Antibody Fv variants against a DUF3861 domain-containing protein

The target is a DUF3861 domain-containing protein from Pleomorphomonas, possibly one domain of it: MPNAKENILAKHRFRVTVDAVPEAAERPLSFEFDSHDDLIALADRLGKTGDDDLLFLVGLKLFGEALLARRDDPLFKDFRPHFGELMKAIKGRRD

The starting Fv, with heavy chain (HC) and light chain (LC) each numbered sequentially: VH: DVQLQESGPGLVKPSQSLSLTCTVTGYSITIGYDWNWIRQFPGNELEWMGYISYRGDTKYNPSLKSRISITRDTSKNQFFLQLNPVTTEDTATYYCARSWSKPGLFDYWGQGTLVTVSA VL: DIKMTQSPSLMSASPGEKVTMTCSASSSLMAIYWYQQKPRSSPKPWIYLYGDLVSGVPARFSGSGSGTSYSLTISSMEAEDAATYYCQQADSTPLTFGAGTKLEIK

Here is the predicted structure of the unmutated complex.
Amino acid sequence: MPNAKENILAKHRFRVTVDAVPEAAERPLSFEFDSHDDLIALADRLGKTGDDDLLFLVGLKLFGEALLARRDDPLFKDFRPHFGELMKAIKGRRD
Amino acid sequence: DVQLQESGPGLVKPSQSLSLTCTVTGYSITIGYDWNWIRQFPGNELEWMGYISYRGDTKYNPSLKSRISITRDTSKNQFFLQLNPVTTEDTATYYCARSWSKPGLFDYWGQGTLVTVSA
Amino acid sequence: DIKMTQSPSLMSASPGEKVTMTCSASSSLMAIYWYQQKPRSSPKPWIYLYGDLVSGVPARFSGSGSGTSYSLTISSMEAEDAATYYCQQADSTPLTFGAGTKLEIK
């Protein structure tokens, strides 16, 4: 067999649960998704522990994955490049 | 551990049908991803032909319109390309490839099979 | 269809030289994908999304750009980097590739 070293993208699967506080909802939202990033390891590496930081990080990554999945949706046609610019800007701010 | 391999005839006559098989090992084609056909012409240009998704939905390049059909046999973990009719302009190396269904990056490719369309 | 235009079509570099090749798109994109292909081999994923390197790709590679203009850079050319590089968009179907930049070692 050809001995090509596989360039495998890591696939990270997570569950998201949205429940009410202080009293649990009767029917919390729950779903699973695949992420290009290990979100838990990323949060740890960046030192993100507060609610505001996690809201931004998790929200950004969830929306990014959802937007990628909507390739031909005319609602997002003009917006998609701006999200790409945002991601590039965020990566460029890390020192 | 995931491997894709193309098989089929290497020579096809004009006006006939091109039929290729992609055999997938190490991952079930029904669990996830899109399962694509991509060809590379003698001048090295790459063309995405279409896919069948893990759910069995198909999407085709409009340039191939009614000439292309992609199907699968889940019991054998295989998917198929049929292109009919062919002309000499369909001479190319044909690859099967897996894409992470969004954004469409092709992470695993078969080795490719040359198909020559000649009288 | 979104047209991907790569430049130059052919280039060469000596070991240690910085290499930059470009890819432009006929419409602004969210993300771009790069592949490396060597003779008699299938293309290999190389750079994806927002300049992210595929696992195993050497750190001397980087991807940059946004909107309609993108680049692949090798900070210091090595002999093993001689290959053809393709860019690809997945913002719209049909998915489309550039015509490739062939990179040779001097």

All structures and effects on binding are computed estimates, untested by experiment.

1. HC D107T is predicted to leave the antibody's hold on the target about as it was. The aspartate in CDR-H3 has no steady partner, while threonine rests against target L9. This small nonpolar contact apparently adds little, and the starting design remains the parent.

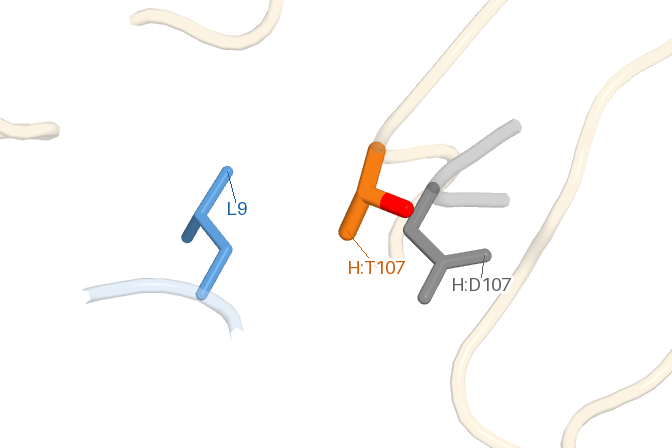
HC D107T beside target L9, with the old side chain gray, the new one orange and target residues blue. Dashes in these pictures mark polar contacts in a single prediction; some don't hold up in repeat predictions, and the text doesn't count them.

2. The HC K102F + LC S92T pair is neutral for predicted binding and is not kept. In CDR-H3, the lysine lies against target helix residues L68 and A69; phenylalanine does the same and also reaches E65. In CDR-L3, serine and threonine alike only graze target R71 and D72. A ring can plausibly stand in for lysine's aliphatic stem here.

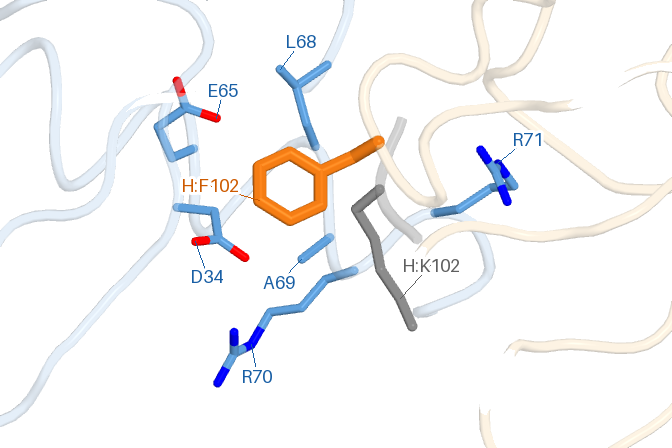
HC K102F with target D34, E65, L68, A69, R70 and R71.

3. Introduced into the parent, HC K102E + LC D52G loosens modeled binding. The variant cannot be placed reliably on the target, so its contacts are unknown. Glycine in CDR-L2 gives up the salt bridge from LC D52 to target K91, and glutamate brings negative charge to a position near target E65. Either could be responsible, and both are dropped.

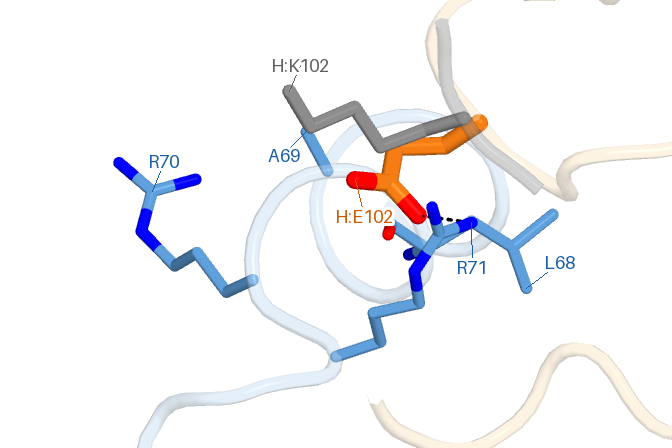
HC K102E with target L68, A69, R70 and R71.

4. According to the model, HC G32D + D107E likely enhances binding. The CDR-H1 glycine has no steady contact, whereas aspartate forms a salt bridge with target K11, albeit close to the like charge of target D34. HC E107 just brushes target I8 and L9, and HC P103 loses touch with target L68. The salt bridge is an attractive explanation, but this variant does not separate the changes. It becomes the parent.

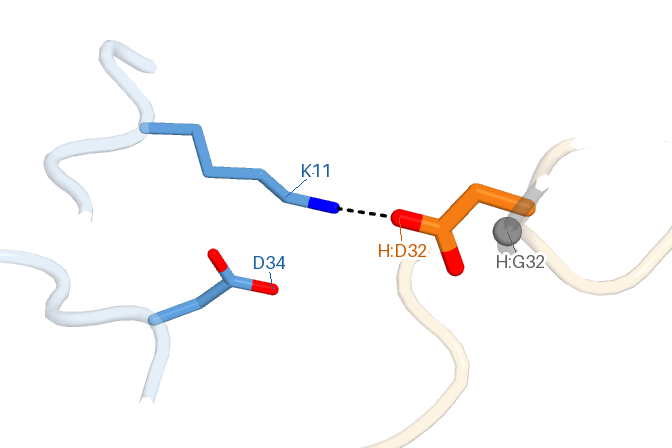
HC G32D with target K11 and D34.

5. The HC W100K + LC D91W variant is expected to bind far less avidly than the parent. The CDR-H3 tryptophan spreads across target L9, K11, D34, S35 and H36, a footprint that a slender lysine is unlikely to fill. In CDR-L3, tryptophan cannot replace the aspartate's salt bridge to target R80. No dependable model of the complex emerges, so the loss cannot be apportioned, and the parent stays.

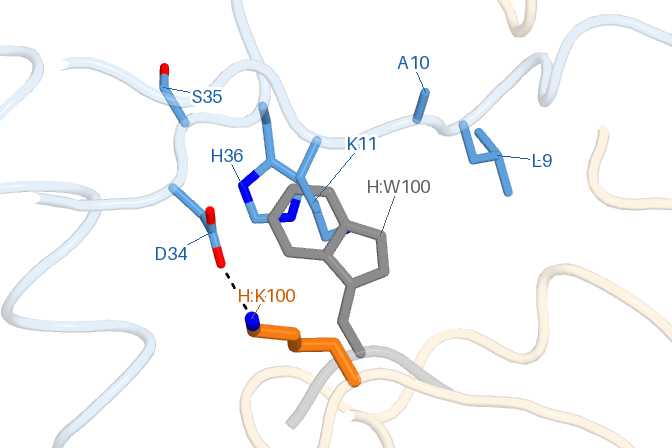
HC W100K with target L9, A10, K11, D34, S35 and H36.

6. Relative to the parent, LC L29Y greatly weakens the predicted association and is discarded. This CDR-L1 leucine only skims target P81, and the tyrosine variant has no reliable placement, so the contacts do not explain the loss. The larger ring may disturb the loop that presents LC M30 to the target.

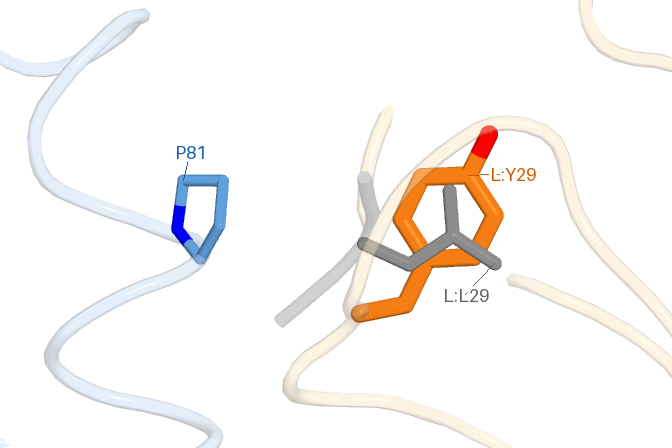
LC L29Y with target P81.

7. HC E107F leaves the modeled grip essentially unchanged. Glutamate's light touch on target I8 and L9 gives way to no steady contact at all. Elsewhere, HC P103 and LC A90 gain backbone hydrogen bonds to target R71, while HC W100 loses target L9. Position 107 seems permissive, which hints that HC D32 mattered more in variant 4. The parent keeps its glutamate.

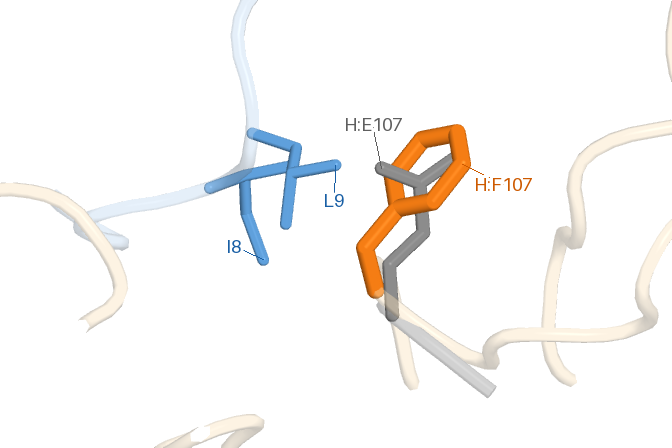
HC E107F with target I8 and L9.

8. The LC V54M change helps predicted binding and is carried forward. Valine in CDR-L2 scarcely reaches target I8 and L9, but the longer, flexible methionine lies along N7, I8 and L9 of the target's N-terminal loop. HC D1 also gains a salt bridge to target K5, HC W100 reaches A10, and HC S101 makes a backbone hydrogen bond to R71. Better seating of the target loop probably underlies the gain in this parent.

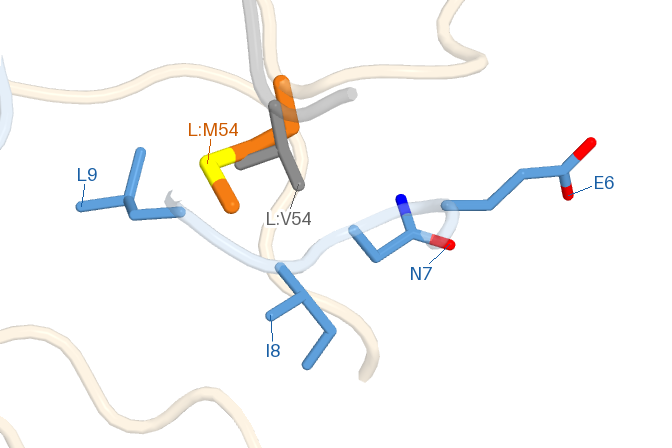
LC V54M with target E6, N7, I8 and L9.

9. Built into the parent, LC M30Q is expected to loosen binding. The CDR-L1 methionine nestles among target helix residues L67, L68, R80 and F83. Glutamine retains L67 and R80, even hydrogen bonding to the arginine, but loses L68 and F83, and the salt bridge from LC D91 to target R80 lapses. A polar amide seems a poor match for this largely hydrophobic patch, so methionine stays.

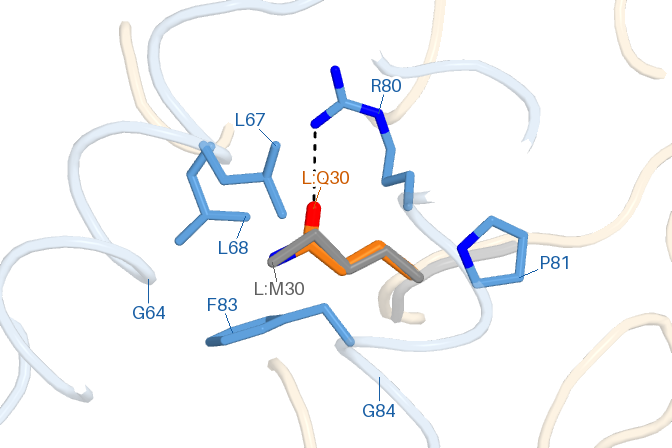
LC M30Q with target G64, L67, L68, R80, P81, F83 and G84.

10. By the model's account, HC P103L likely enhances binding. Proline in CDR-H3 touches target L9, whereas leucine extends to H36 and L68, and neighboring HC K102 gains a backbone hydrogen bond to target R71. The greater reach, and perhaps a backbone freed from the proline ring, could account for the improvement. This is the new parent.

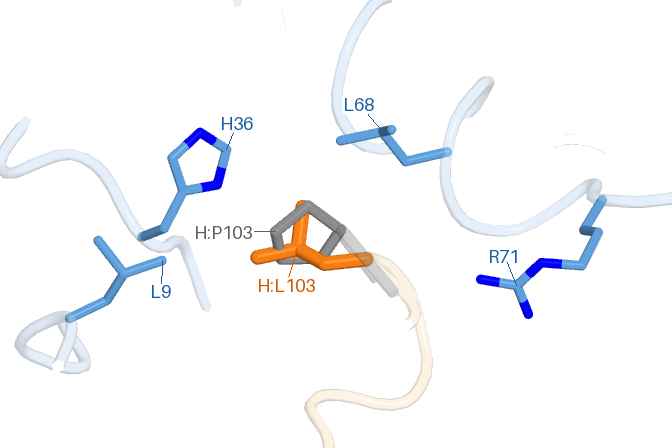
HC P103L with target L9, H36, L68 and R71.

11. The HC K102N + LC D52W variant is predicted to bind less avidly than the parent and is set aside. By now HC K102 forms a salt bridge with target E65 and a hydrogen bond to the D34 backbone. Asparagine loses both, while retaining L68, A69 and the backbone bond to R71. LC W52 lies against target N7 and K91 but forfeits the salt bridge to K91, and HC D1 loses target K5. Lost charge pairing is a plausible cause, though neither change is isolated.

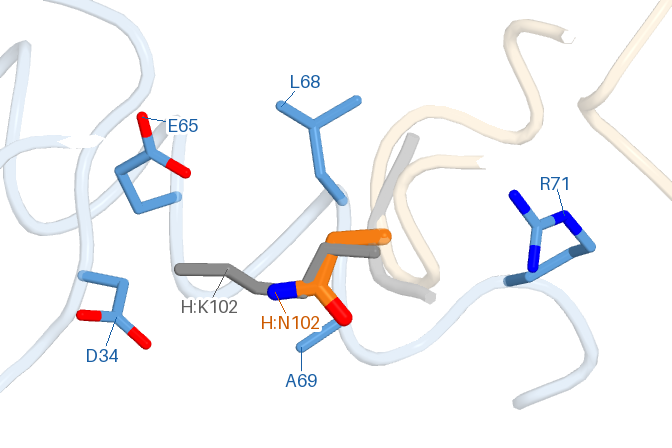
HC K102N with target D34, E65, L68, A69 and R71.

12. Compared with the parent, LC M54L + A90Q does not appreciably alter the predicted association. Leucine keeps target N7 and L9 but releases I8. In CDR-L3, glutamine preserves alanine's hydrogen bond to target R71, as one would expect of a bond made through the backbone. The parent is retained.

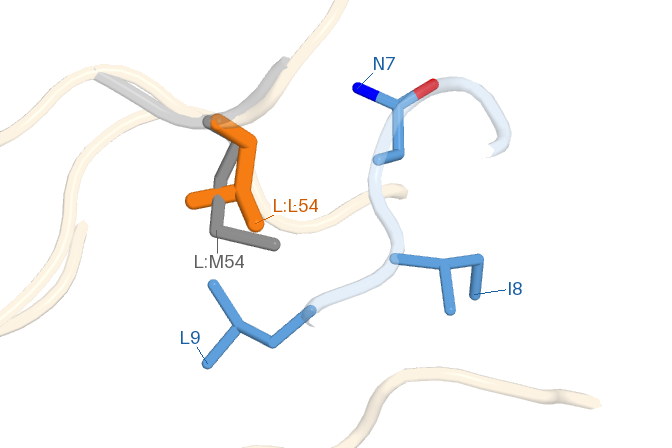
LC M54L with target N7, I8 and L9.

13. LC M30L leaves the computed hold about where it was and is not adopted. Leucine covers target L67, L68 and R80, missing F83. Set beside the glutamine result, this suggests that nonpolar character and contact with L68 matter more than reaching F83.

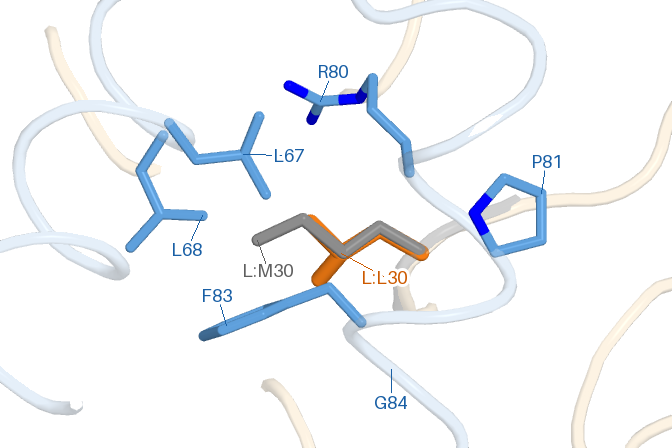
LC M30L with target L67, L68, R80, P81, F83 and G84.

14. The HC L103M + LC Y48Q pair badly hurts predicted binding. Methionine makes a backbone hydrogen bond to target R71 but abandons leucine's contacts with H36 and L68. In the LC framework, glutamine trades tyrosine's packing on target L9 for contact with H36 and a hydrogen bond to its backbone. LC D52 ends up near the like-charged target D37, and HC D1 and S101 lose their bonds to target K5 and R71. New polar bonds apparently cannot repay the lost packing, whichever change is chiefly responsible. Neither is kept.

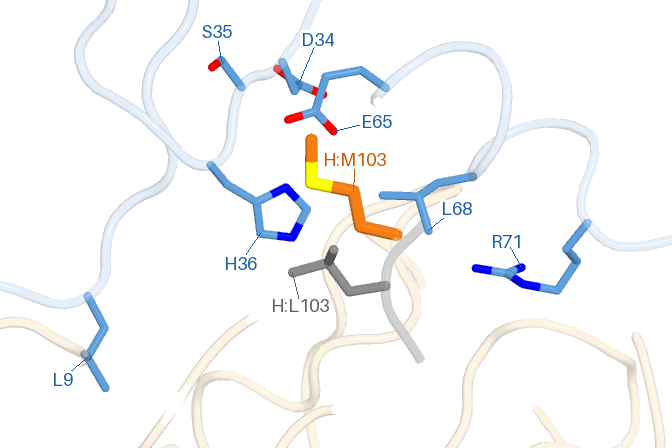
HC L103M with target L9, D34, S35, H36, E65, L68 and R71.

15. Placed in the parent, HC E107D + LC M54V roughly preserves modeled binding. Both restore starting residues. Aspartate loses glutamate's contact with target I8 and its hydrogen bond to the L9 backbone, while valine holds N7 and I8 but not L9. The contacts do not explain why this costs so little; methionine's earlier advantage may depend on its surroundings. The parent is unchanged.

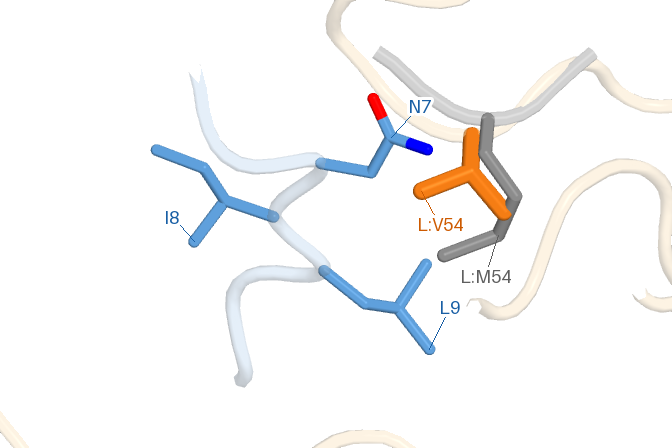
LC M54V with target N7, I8 and L9.

16. In the model, HC L103Y + LC S55I likely enhances binding. Tyrosine keeps leucine's contacts with target H36 and L68, adds L9 and E65, and hydrogen bonds to E65 and the H36 backbone. A ring with a polar tip seems well suited to this mixed surface. In CDR-L2, isoleucine retains serine's backbone-to-backbone bond with target N7 and adds packing against A4 and E6. Either or both may contribute, and both are kept.

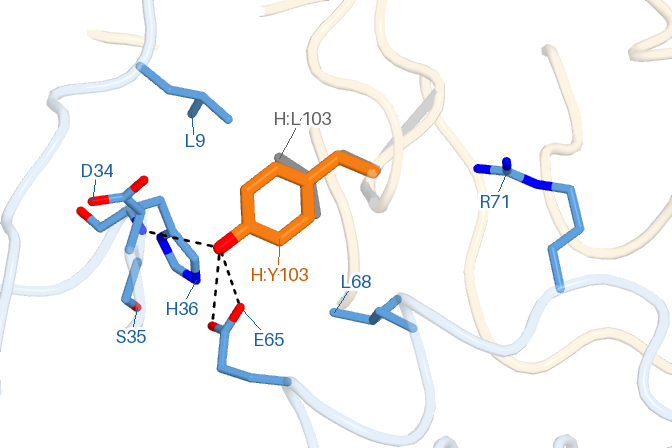
HC L103Y with target L9, D34, S35, H36, E65, L68 and R71.

The best design overall is variant 16, which carries HC G32D + P103Y + D107E and LC V54M + S55I. It is predicted to bind far better than the starting Fv, with a confidently modeled interface: VH: DVQLQESGPGLVKPSQSLSLTCTVTGYSITIDYDWNWIRQFPGNELEWMGYISYRGDTKYNPSLKSRISITRDTSKNQFFLQLNPVTTEDTATYYCARSWSKYGLFEYWGQGTLVTVSA VL: DIKMTQSPSLMSASPGEKVTMTCSASSSLMAIYWYQQKPRSSPKPWIYLYGDLMIGVPARFSGSGSGTSYSLTISSMEAEDAATYYCQQADSTPLTFGAGTKLEIK

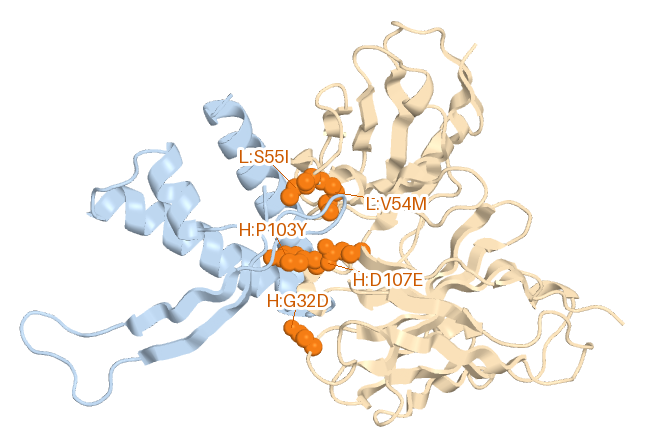
The final complex, with the target pale blue, the binder pale orange and side chains that differ from the start as orange spheres.

The predictions favor a binder that covers both the target's N-terminal loop and its helical face. CDR-H3 spans the two, with a broad aromatic at HC 100 over target L9, K11 and D34 to H36, and tyrosine at HC 103 linking L9 and H36 to E65 and L68. LC 30 does best as methionine or leucine against target L67 and L68. Along the target loop, the best model has tyrosine at LC 48 and aliphatic side chains at LC 54 and 55.

Around this packing, the favored charge pairs are HC D32 with target K11, HC K102 with E65, LC D52 with K91 and LC D91 with R80, though none is tested alone and phenylalanine was tolerated at HC 102 in an early parent. HC 107 and LC 90 and 92 appear forgiving. The models argue against tyrosine at LC 29 and glutamine at LC 30 and, less certainly because the changes came in pairs, against losing the rings at HC 100 and LC 48 or the aspartates at LC 52 and 91.